# Designing a nanobody against a MalT-like TPR protein

The target was a MalT-like TPR region domain-containing protein from Eubacteriales.

Target sequence: MSKIDEFEQKIIKHGMTDEDFLEYGKLLKRVRGNLLKRQHCYTTAIQFSDEYAEQAVKLIQYGLENFEDGWFSTYTSYLYIGHIYEKARNYRKAYESYLLAKDALELNREEYVNELSKDLLWVKLHIDSFCYSAELEDYYSCYLATDEFSRAFVNSEFRLAVANIIISLHHGRTDEAKRSLAIAKEICEPHYRGKLHSILAKHKYYESLNATPESITFVKSIQI

Starting nanobody, numbered sequentially along its chain: DVQLVESGGGLVQPGGSLRLSCAASGRNLFTNTFGWFRQAPGKAREFVVAIDVFNRTYDAVSLEGRFTISRDNAKNTVYLQINSLRPEDTAVYYCASGFLEPLANPADPDEYNYWGQGTLVTVSS

Predicted structure:
Amino acid sequence: MSKIDEFEQKIIKHGMTDEDFLEYGKLLKRVRGNLLKRQHCYTTAIQFSDEYAEQAVKLIQYGLENFEDGWFSTYTSYLYIGHIYEKARNYRKAYESYLLAKDALELNREEYVNELSKDLLWVKLHIDSFCYSAELEDYYSCYLATDEFSRAFVNSEFRLAVANIIISLHHGRTDEAKRSLAIAKEICEPHYRGKLHSILAKHKYYESLNATPESITFVKSIQI
Amino acid sequence: DVQLVESGGGLVQPGGSLRLSCAASGRNLFTNTFGWFRQAPGKAREFVVAIDVFNRTYDAVSLEGRFTISRDNAKNTVYLQINSLRPEDTAVYYCASGFLEPLANPADPDEYNYWGQGTLVTVSS
């Protein structure tokens, strides 16, 4: 096991201090090529990001700032920062990072742009408190343009359904919103189970979707 | 230079449960995404479930949540829990690891470079 690997195992367990950044920089000089140096940074960072999210982001940023490289490692660095912030429920910083990842792709990487729209859509929904925006519709359209394997995931179907509820309600298409709500309830991600109604209850046409005793009882549990 | 070894396959009755393991050895700097695929005789390889480096899971909608992936990073092992087994679940199950993170599509077998030998699951009819 190389010295850099041993050091990485230490910081994965304990996070990184300022002194650790200086020592890691010395070890990275032995790594040939800025792509691989950046890869050391972001692959190590994600292994301790649950407990030390800001230190992990700082490590990825260290790689970006010190080791100039091409579009793929730039995209990956910002994508991983976005994932770290999203998992920490910092949706604004996640969104900013995903936009920087998108900028790194340039327009001639359409398949990556379409895949990134999944992350942009979901984080934007949280930032906007699940309210309609023109950006939501744009990301939804790009998300639909991904290949059918990507759309066949449970998370993809749930998130598409939630987005379509918001879009359909905005345009007054209540029958379409009802169909999407049924899908979202069926395949609801665990974190959103029991929360979906309160998220949607503020929308103009929401009461027309479902007036069952169960939905009415749930609505009454929400204070205005 | 990554090697993946599946284990835990066997003969089970319909409605039963089974837990498959995938032990990873060797070093891969470029990916920590693991996927489970399966292939029944005469059929194309089918995506089952994947888990990424952030422990996000990617579940095939068609499998109705009967398949759960988990990982133990200390043991460098991923698991596939299969519940409510049906005869149509009979297949060779493969563990796979991607070559280059991030994967654009975790369900696409072409994005995975390292594959195990497979473990046979047979559900008696």
């Amino acid at each position: 096991m190389s010295k850099i690997d041993e050091f990485e195992q230490k910081i994965i367990k304990h996070g990184m201090t300022d002194e650790d950044f200086l020592e890691y920089g010395k070890l990275l000089k032995r790594v040939r090529g800025n792509l691989l140096k950046r890869q050391h940074c972001y692959t190590t960072a994600i292994q301790f990001s649950d407990e030390y999210a800001e230190q992990a982001v700082k490590l990825i940023q260290y790689g970006l700032e010190n080791f100039e490289d091409g579009w793929f490692s730039t995209y990956t660095s910002y994508l991983y920062i976005g994932h770290i912030y999203e998992k920490a429920r910092n949706y604004r910083k996640a969104y900013e990072s995903y936009l920087l990842a998108k900028d790194a792709l340039e327009l001639n990487r359409e398949e990556y742009v379409n895949e990134l729209s999944k992350d942009l859509l979901w984080v934007k929904l949280h930032i906007d408190s699940f309210c309609y925006s023109a950006e939501l519709e744009d990301y939804y359209s790009c998300y639909l343009a991904t290949d059918e394997f990507s759309r066949a995931f449970v998370n993809s179907e749930f998130r598409l359904a939630v987005a379509n509820i918001i879009i359909s309600l905005h345009h007054g298409r209540t029958d379409e919103a009802k169909r999407s709500l049924a899908i979202a309830k069926e395949i609801c991600e665990p974190h959103y189970r029991g929360k979906l109604h309160s998220i949607l209850a503020k929308h103009k046409y929401y009461e027309s979707l479902n007036a069952t005793p169960e939905s009415i009882t749930f609505v009454k549990s929400i204070q205005i | 230079d990554v090697q993946l070894v599946e284990s835990g396959g066997g003969l089970v009755q319909p409605g039963g449960s089974l837990r498959l393991s995938c032990a990873a050895s060797g070093r891969n700097l470029f990916t920590n995404t693991f996927g489970w695929f399966r292939q029944a005789p005469g059929k194309a390889r089918e995506f089952v479930v994947a888990i990424d480096v952030f422990n996000r899971t990617y579940d095939a909608v068609s499998l109705e949540g009967r398949f759960t992936i988990s990982r133990d990073n200390a043991k460098n092992t991923v698991y596939l829990q299969i519940n409510s087994l049906r005869p149509e679940d009979t297949a060779v199950y493969y563990c796979a690891s991607g070559f280059l993170e991030p994967l654009a599509n975790p369900a696409d077998p072409d994005e995975y470079n390292y594959w195990g030998q497979g473990t046979l699951v047979t559900v008696s009819s």

Everything said here about structures and binding comes from computational prediction, not from measurement.

## Candidate 1: D59N and L100E

With D59N and L100E, the binder was predicted to bind far less tightly than the starting design, which remained the baseline. D59 in CDR2 had formed a backbone hydrogen bond with target V154, and L100 in CDR3 had rested against target F72. Putting a charge beside that aromatic ring may have been costly, but the model could not place the variant reliably.

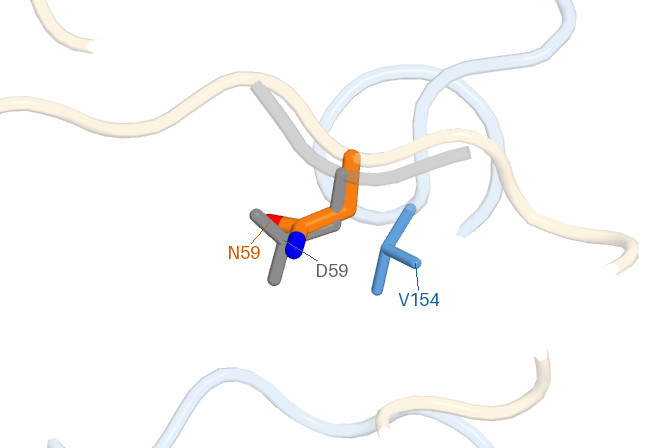
D59N near target V154, with the old side chain gray, the new one orange and target residues blue. In every panel, a dashed line is a polar contact in that particular model; a bond that most other predictions lack is treated as absent in the text.

## Candidate 2: F54V, T57Y and N105M

F54V, T57Y and N105M yielded a much weaker predicted grip and no trustworthy complex. In CDR2, F54 had lain against target I46, Y80, H83 and I84, a surface valine is probably too small to cover. T57 had only grazed target N155, while N105 in CDR3 had given target D147 a hydrogen bond that methionine's side chain cannot supply.

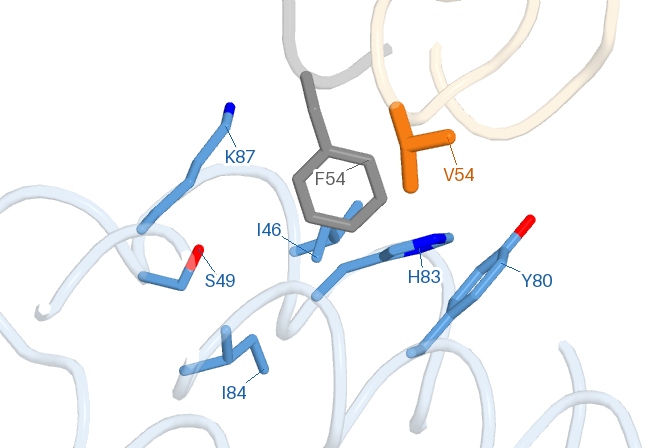
F54V among target I46, Y80, H83 and I84.

## Candidate 3: F54Q, L100I and P102I

For F54Q, L100I and P102I, the computed verdict was strongly unfavorable, and the binding position was uncertain. Besides replacing the F54 ring with a polar group and reshaping residue 100, this candidate removed a CDR3 proline that had nestled against target F72, T76, L79 and Y80. Any of these changes could have disturbed the hydrophobic packing.

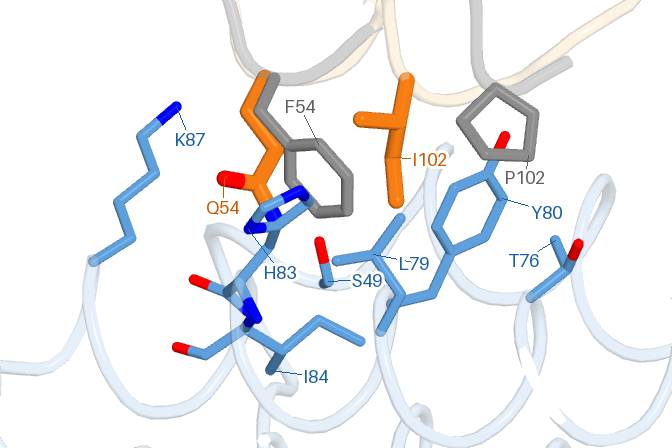
P102I and F54Q near target T76, L79, Y80 and H83.

## Candidate 4: T31V and V53P

The T31V and V53P variant enhanced predicted affinity and became the baseline. T31 in CDR1 had made no lasting contact, whereas V31 settled against target T43 and Q47. Exchanging a hydroxyl for a methyl plausibly made this position easier to bury. P53 kept valine's contact with target I46 and may have stiffened CDR2, though neither change was tested alone.

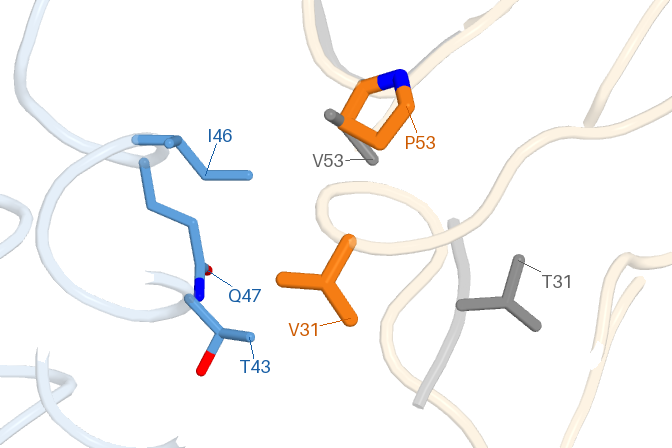
T31V and V53P beside target T43, I46 and Q47.

## Candidate 5: N28E, T57A and Y58A

Carrying N28E, T57A and Y58A, the binder was predicted to bind far worse than the baseline. In CDR1, E28 lost asparagine's hydrogen bond to target Q47. In CDR2, A57 brushed target F153, and A58 still reached that ring, which Y58 had contacted. However, the binder shifted, perhaps to fill the space tyrosine left, and its D59 and V61 lost their backbone hydrogen bonds to target V154 and A152.

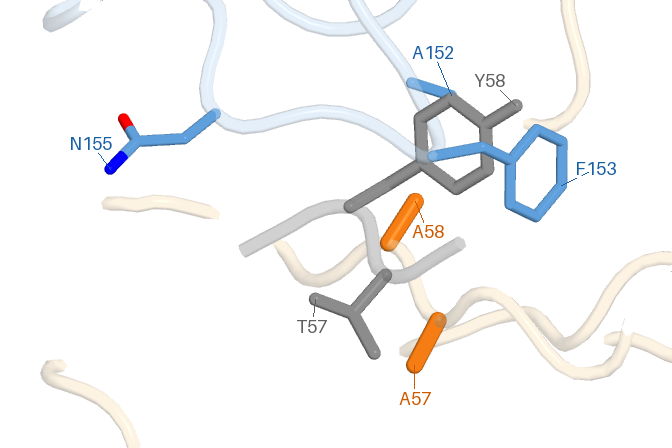
Y58A and T57A near target A152, F153 and N155.

## Candidate 6: F30Y, Y58L and D59E

With F30Y, Y58L and D59E, modelled binding was much looser. CDR1 residue 30 moved from target Q47 to Q9, and L58 touched target F149 and A152 as well as F153. These additions came with a displaced binder: E59 no longer held target V154, and binder R56 left target H83. The new contacts apparently did not make up for the old ones.

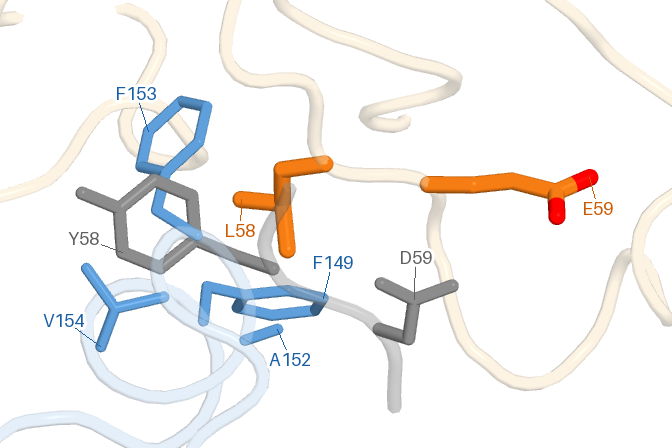
Y58L and D59E near target F149, A152, F153 and V154.

## Candidate 7: N28I, V31F and E101D

N28I, V31F and E101D produced a less firm predicted grip than the baseline's. I28, lacking a polar side chain, gave up the hydrogen bond to target Q47. The bulkier F31 touched target T43 and I46 rather than T43 and Q47, so two links to Q47 disappeared together. In CDR3, the shorter D101 kept only a glancing contact with target F72.

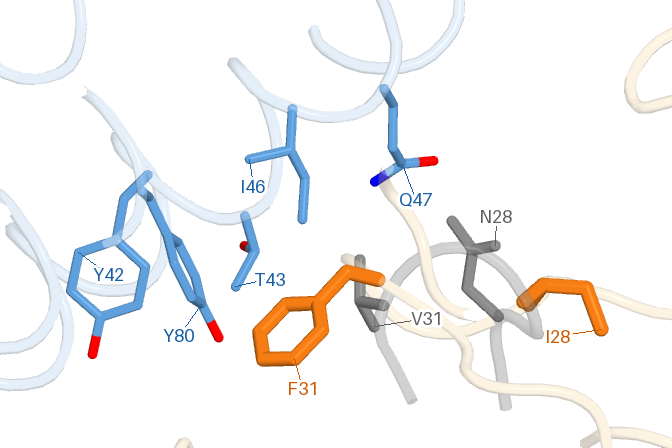
V31F and N28I near target T43, I46 and Q47.

## Candidate 8: F30H, D59V and A107Q

The predicted verdict on F30H, D59V and A107Q was heavily unfavorable. H30 gained a hydrogen bond to target Q47, and Q107 in CDR3 gained one to target D147 while giving up alanine's contact with F153. But V59 lost the backbone bond to target V154, and in the shifted complex binder R56 approached target K118, where the two positive charges would be expected to repel.

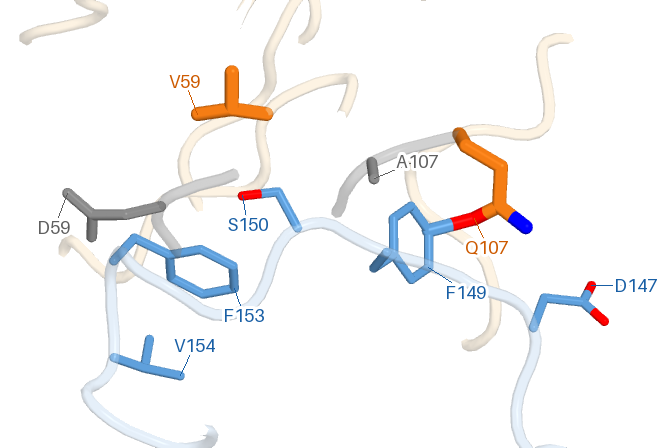
A107Q and D59V near target D147, F149, F153 and V154.

## Candidate 9: L103G

L103G raised the computed affinity and was carried into the baseline. Neither leucine nor glycine at this CDR3 position touched the target steadily, so the effect was presumably indirect, perhaps through glycine's greater backbone freedom. Binder R27, N55 and F99 gained contacts with target M1, K87 and T43, respectively, while binder P102 and A104 lost theirs with target F72 and Y112.

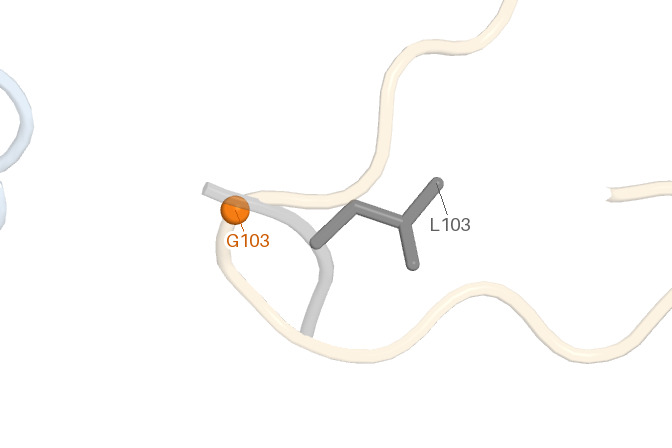
L103G, with no target residue close enough to be drawn.

## Candidate 10: N32E and T57R

Carrying N32E and T57R, the binder fell far below the baseline in predicted binding. CDR1 residue 32 had no stable target contact before or after. In the baseline, T57 had made a backbone hydrogen bond to target N155, whereas R57 only skimmed N155 and P190. The long side chain may have pulled the backbone out of position.

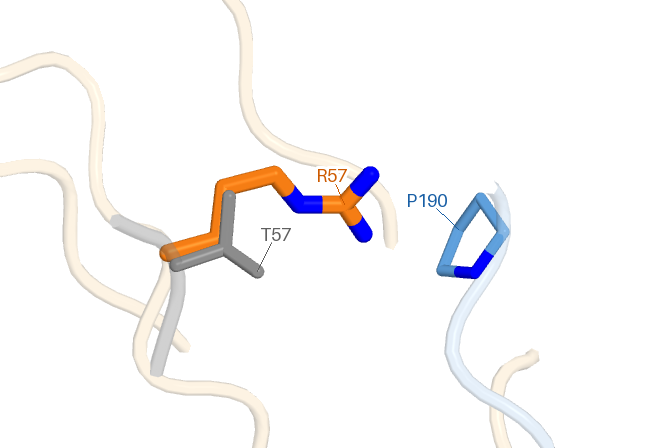
T57R near target P190.

## Candidate 11: L29I

With L29I, the binder appeared in the model to bind about as tightly, and the baseline kept leucine. Both side chains at this CDR1 position made only marginal contact with target Q47, consistent with a similar hydrophobic residue making little difference there.

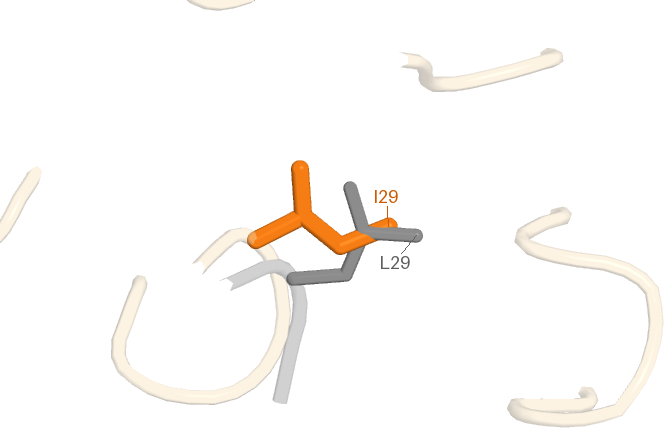
L29I, with no target residue near enough to show.

## Candidate 12: N28L, F99W and E101N

N28L, F99W and E101N gave a far weaker computed grip. Leucine could not replace the hydrogen bonds from N28 to target Q9 and Q47. In CDR3, W99 kept phenylalanine's contact with target T43, but N101 only brushed target F72, against which E101 had rested. The binder also moved, breaking the bond between its T57 and target N155.

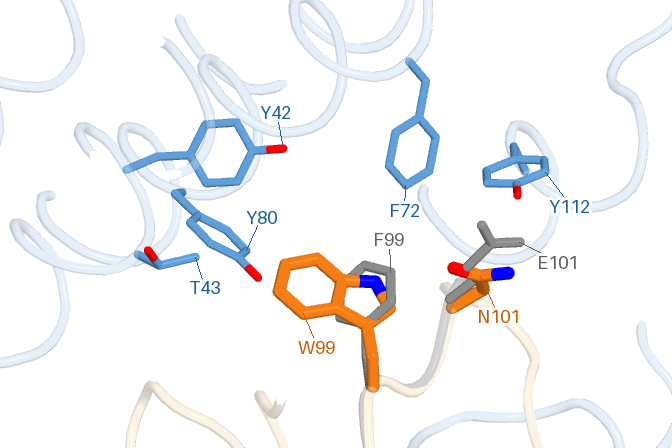
F99W and E101N near target T43, F72 and Y112.

## Candidate 13: R27K, F30R and N32E

For R27K, F30R and N32E, the predicted verdict was favorable, and all three entered the baseline. K27 formed a salt bridge with target D5, where R27 had been touching M1. R30 kept phenylalanine's contact with target Q47, adding a hydrogen bond to its backbone and a salt bridge with target E51. Charge pairing is a plausible explanation, although no change was isolated.

E32 again made no steady contact. Its presence here suggests that T57R was the more likely problem in candidate 10.

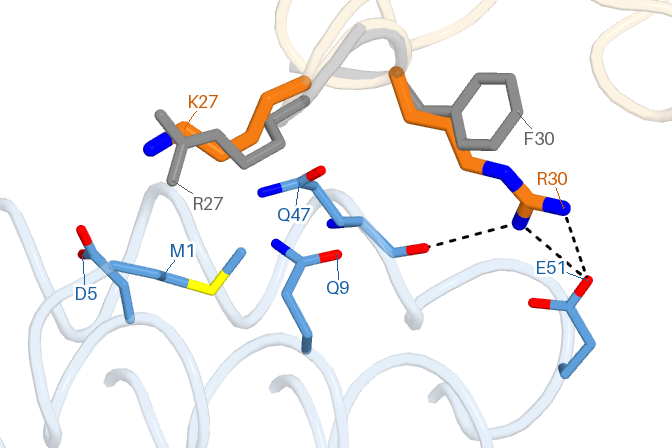
F30R and R27K near target D5, Q47 and E51.

## Candidate 14: Y58D and F99I

The Y58D and F99I variant sharply reduced predicted affinity and could not be positioned with confidence. Y58 had lain against target F153, and F99 against target T43. Both rings were lost, and a small, charged aspartate was probably a poor partner for the nonpolar F153.

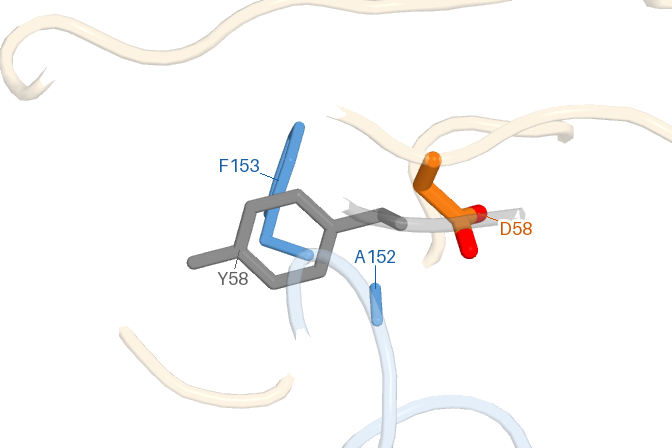
Y58D near target A152 and F153.

## Candidate 15: F54N

Carrying F54N, the binder was predicted to bind far worse, with no dependable binding position. This single change isolated the importance of F54, which had contacted target I46, Y80 and H83. Together with the valine and glutamine variants, it suggests that this site needs a large nonpolar side chain.

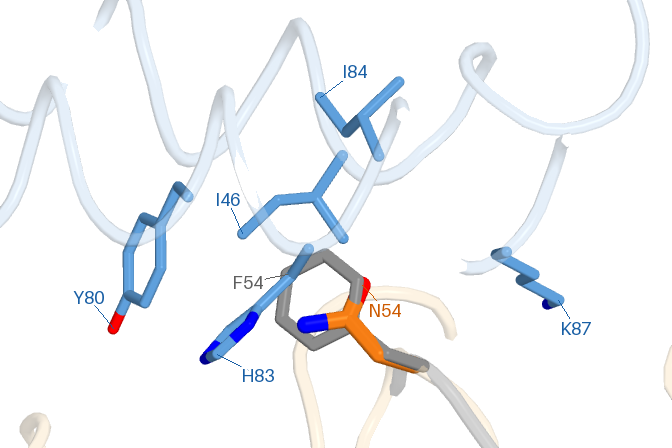
F54N among target I46, Y80, H83, I84 and K87.

## Candidate 16: T57R, D59F and N105F

With T57R, D59F and N105F, predicted binding was far weaker, and the binder shifted. R57 again lost the backbone bond to target N155. F59 preserved the backbone bond to target V154 but not the packing against it, and F105 grazed target F153 instead of resting on F149 as asparagine had. The added bulk apparently fitted this surface poorly.

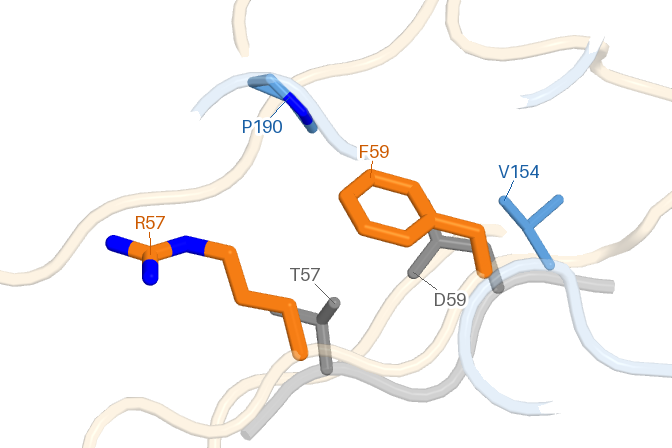
D59F and T57R near target V154 and P190.

## The final design

Candidate 13 was the best overall. It carried R27K, F30R, T31V, N32E, V53P and L103G, had a confidently modelled interface, and was predicted to bind far better than the starting design.

Final sequence: DVQLVESGGGLVQPGGSLRLSCAASGKNLRVETFGWFRQAPGKAREFVVAIDPFNRTYDAVSLEGRFTISRDNAKNTVYLQINSLRPEDTAVYYCASGFLEPGANPADPDEYNYWGQGTLVTVSS

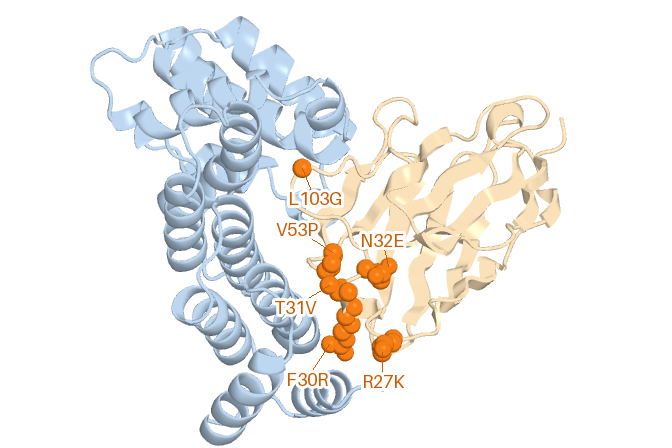
The whole final complex, with the target pale blue, the binder pale orange and side chains that differ from the start as orange spheres.

## What this target wants from a binder

The predictions favor nonpolar packing on the target's helices. An aromatic residue at binder position 54, against target I46, Y80 and H83, has the most direct support. Nearby, the favored design placed the compact P102 against target F72, Y75, T76, L79 and Y80, and paired its R56 with target D119.

Around target F153, the predictions favor the aromatic F47 and Y58 of the binder, supported by its V61, P106 and A107. They also favor keeping binder T57 and D59, whose backbones bonded to target N155 and V154. Every candidate that altered positions 57 to 59 fared far worse, although each carried several changes.

In CDR1, the predictions favor positive residues at 27 and 30 facing target D5 and E51, an asparagine at 28 to hydrogen-bond with target Q9 and Q47, and a small hydrophobic residue at 31. Glycine is favored at 103 in CDR3, despite making no steady contact. They argue against small or polar residues at 54, losing the ring at 58, arginine at 57, and changes that gain local contacts while displacing the binder as a whole.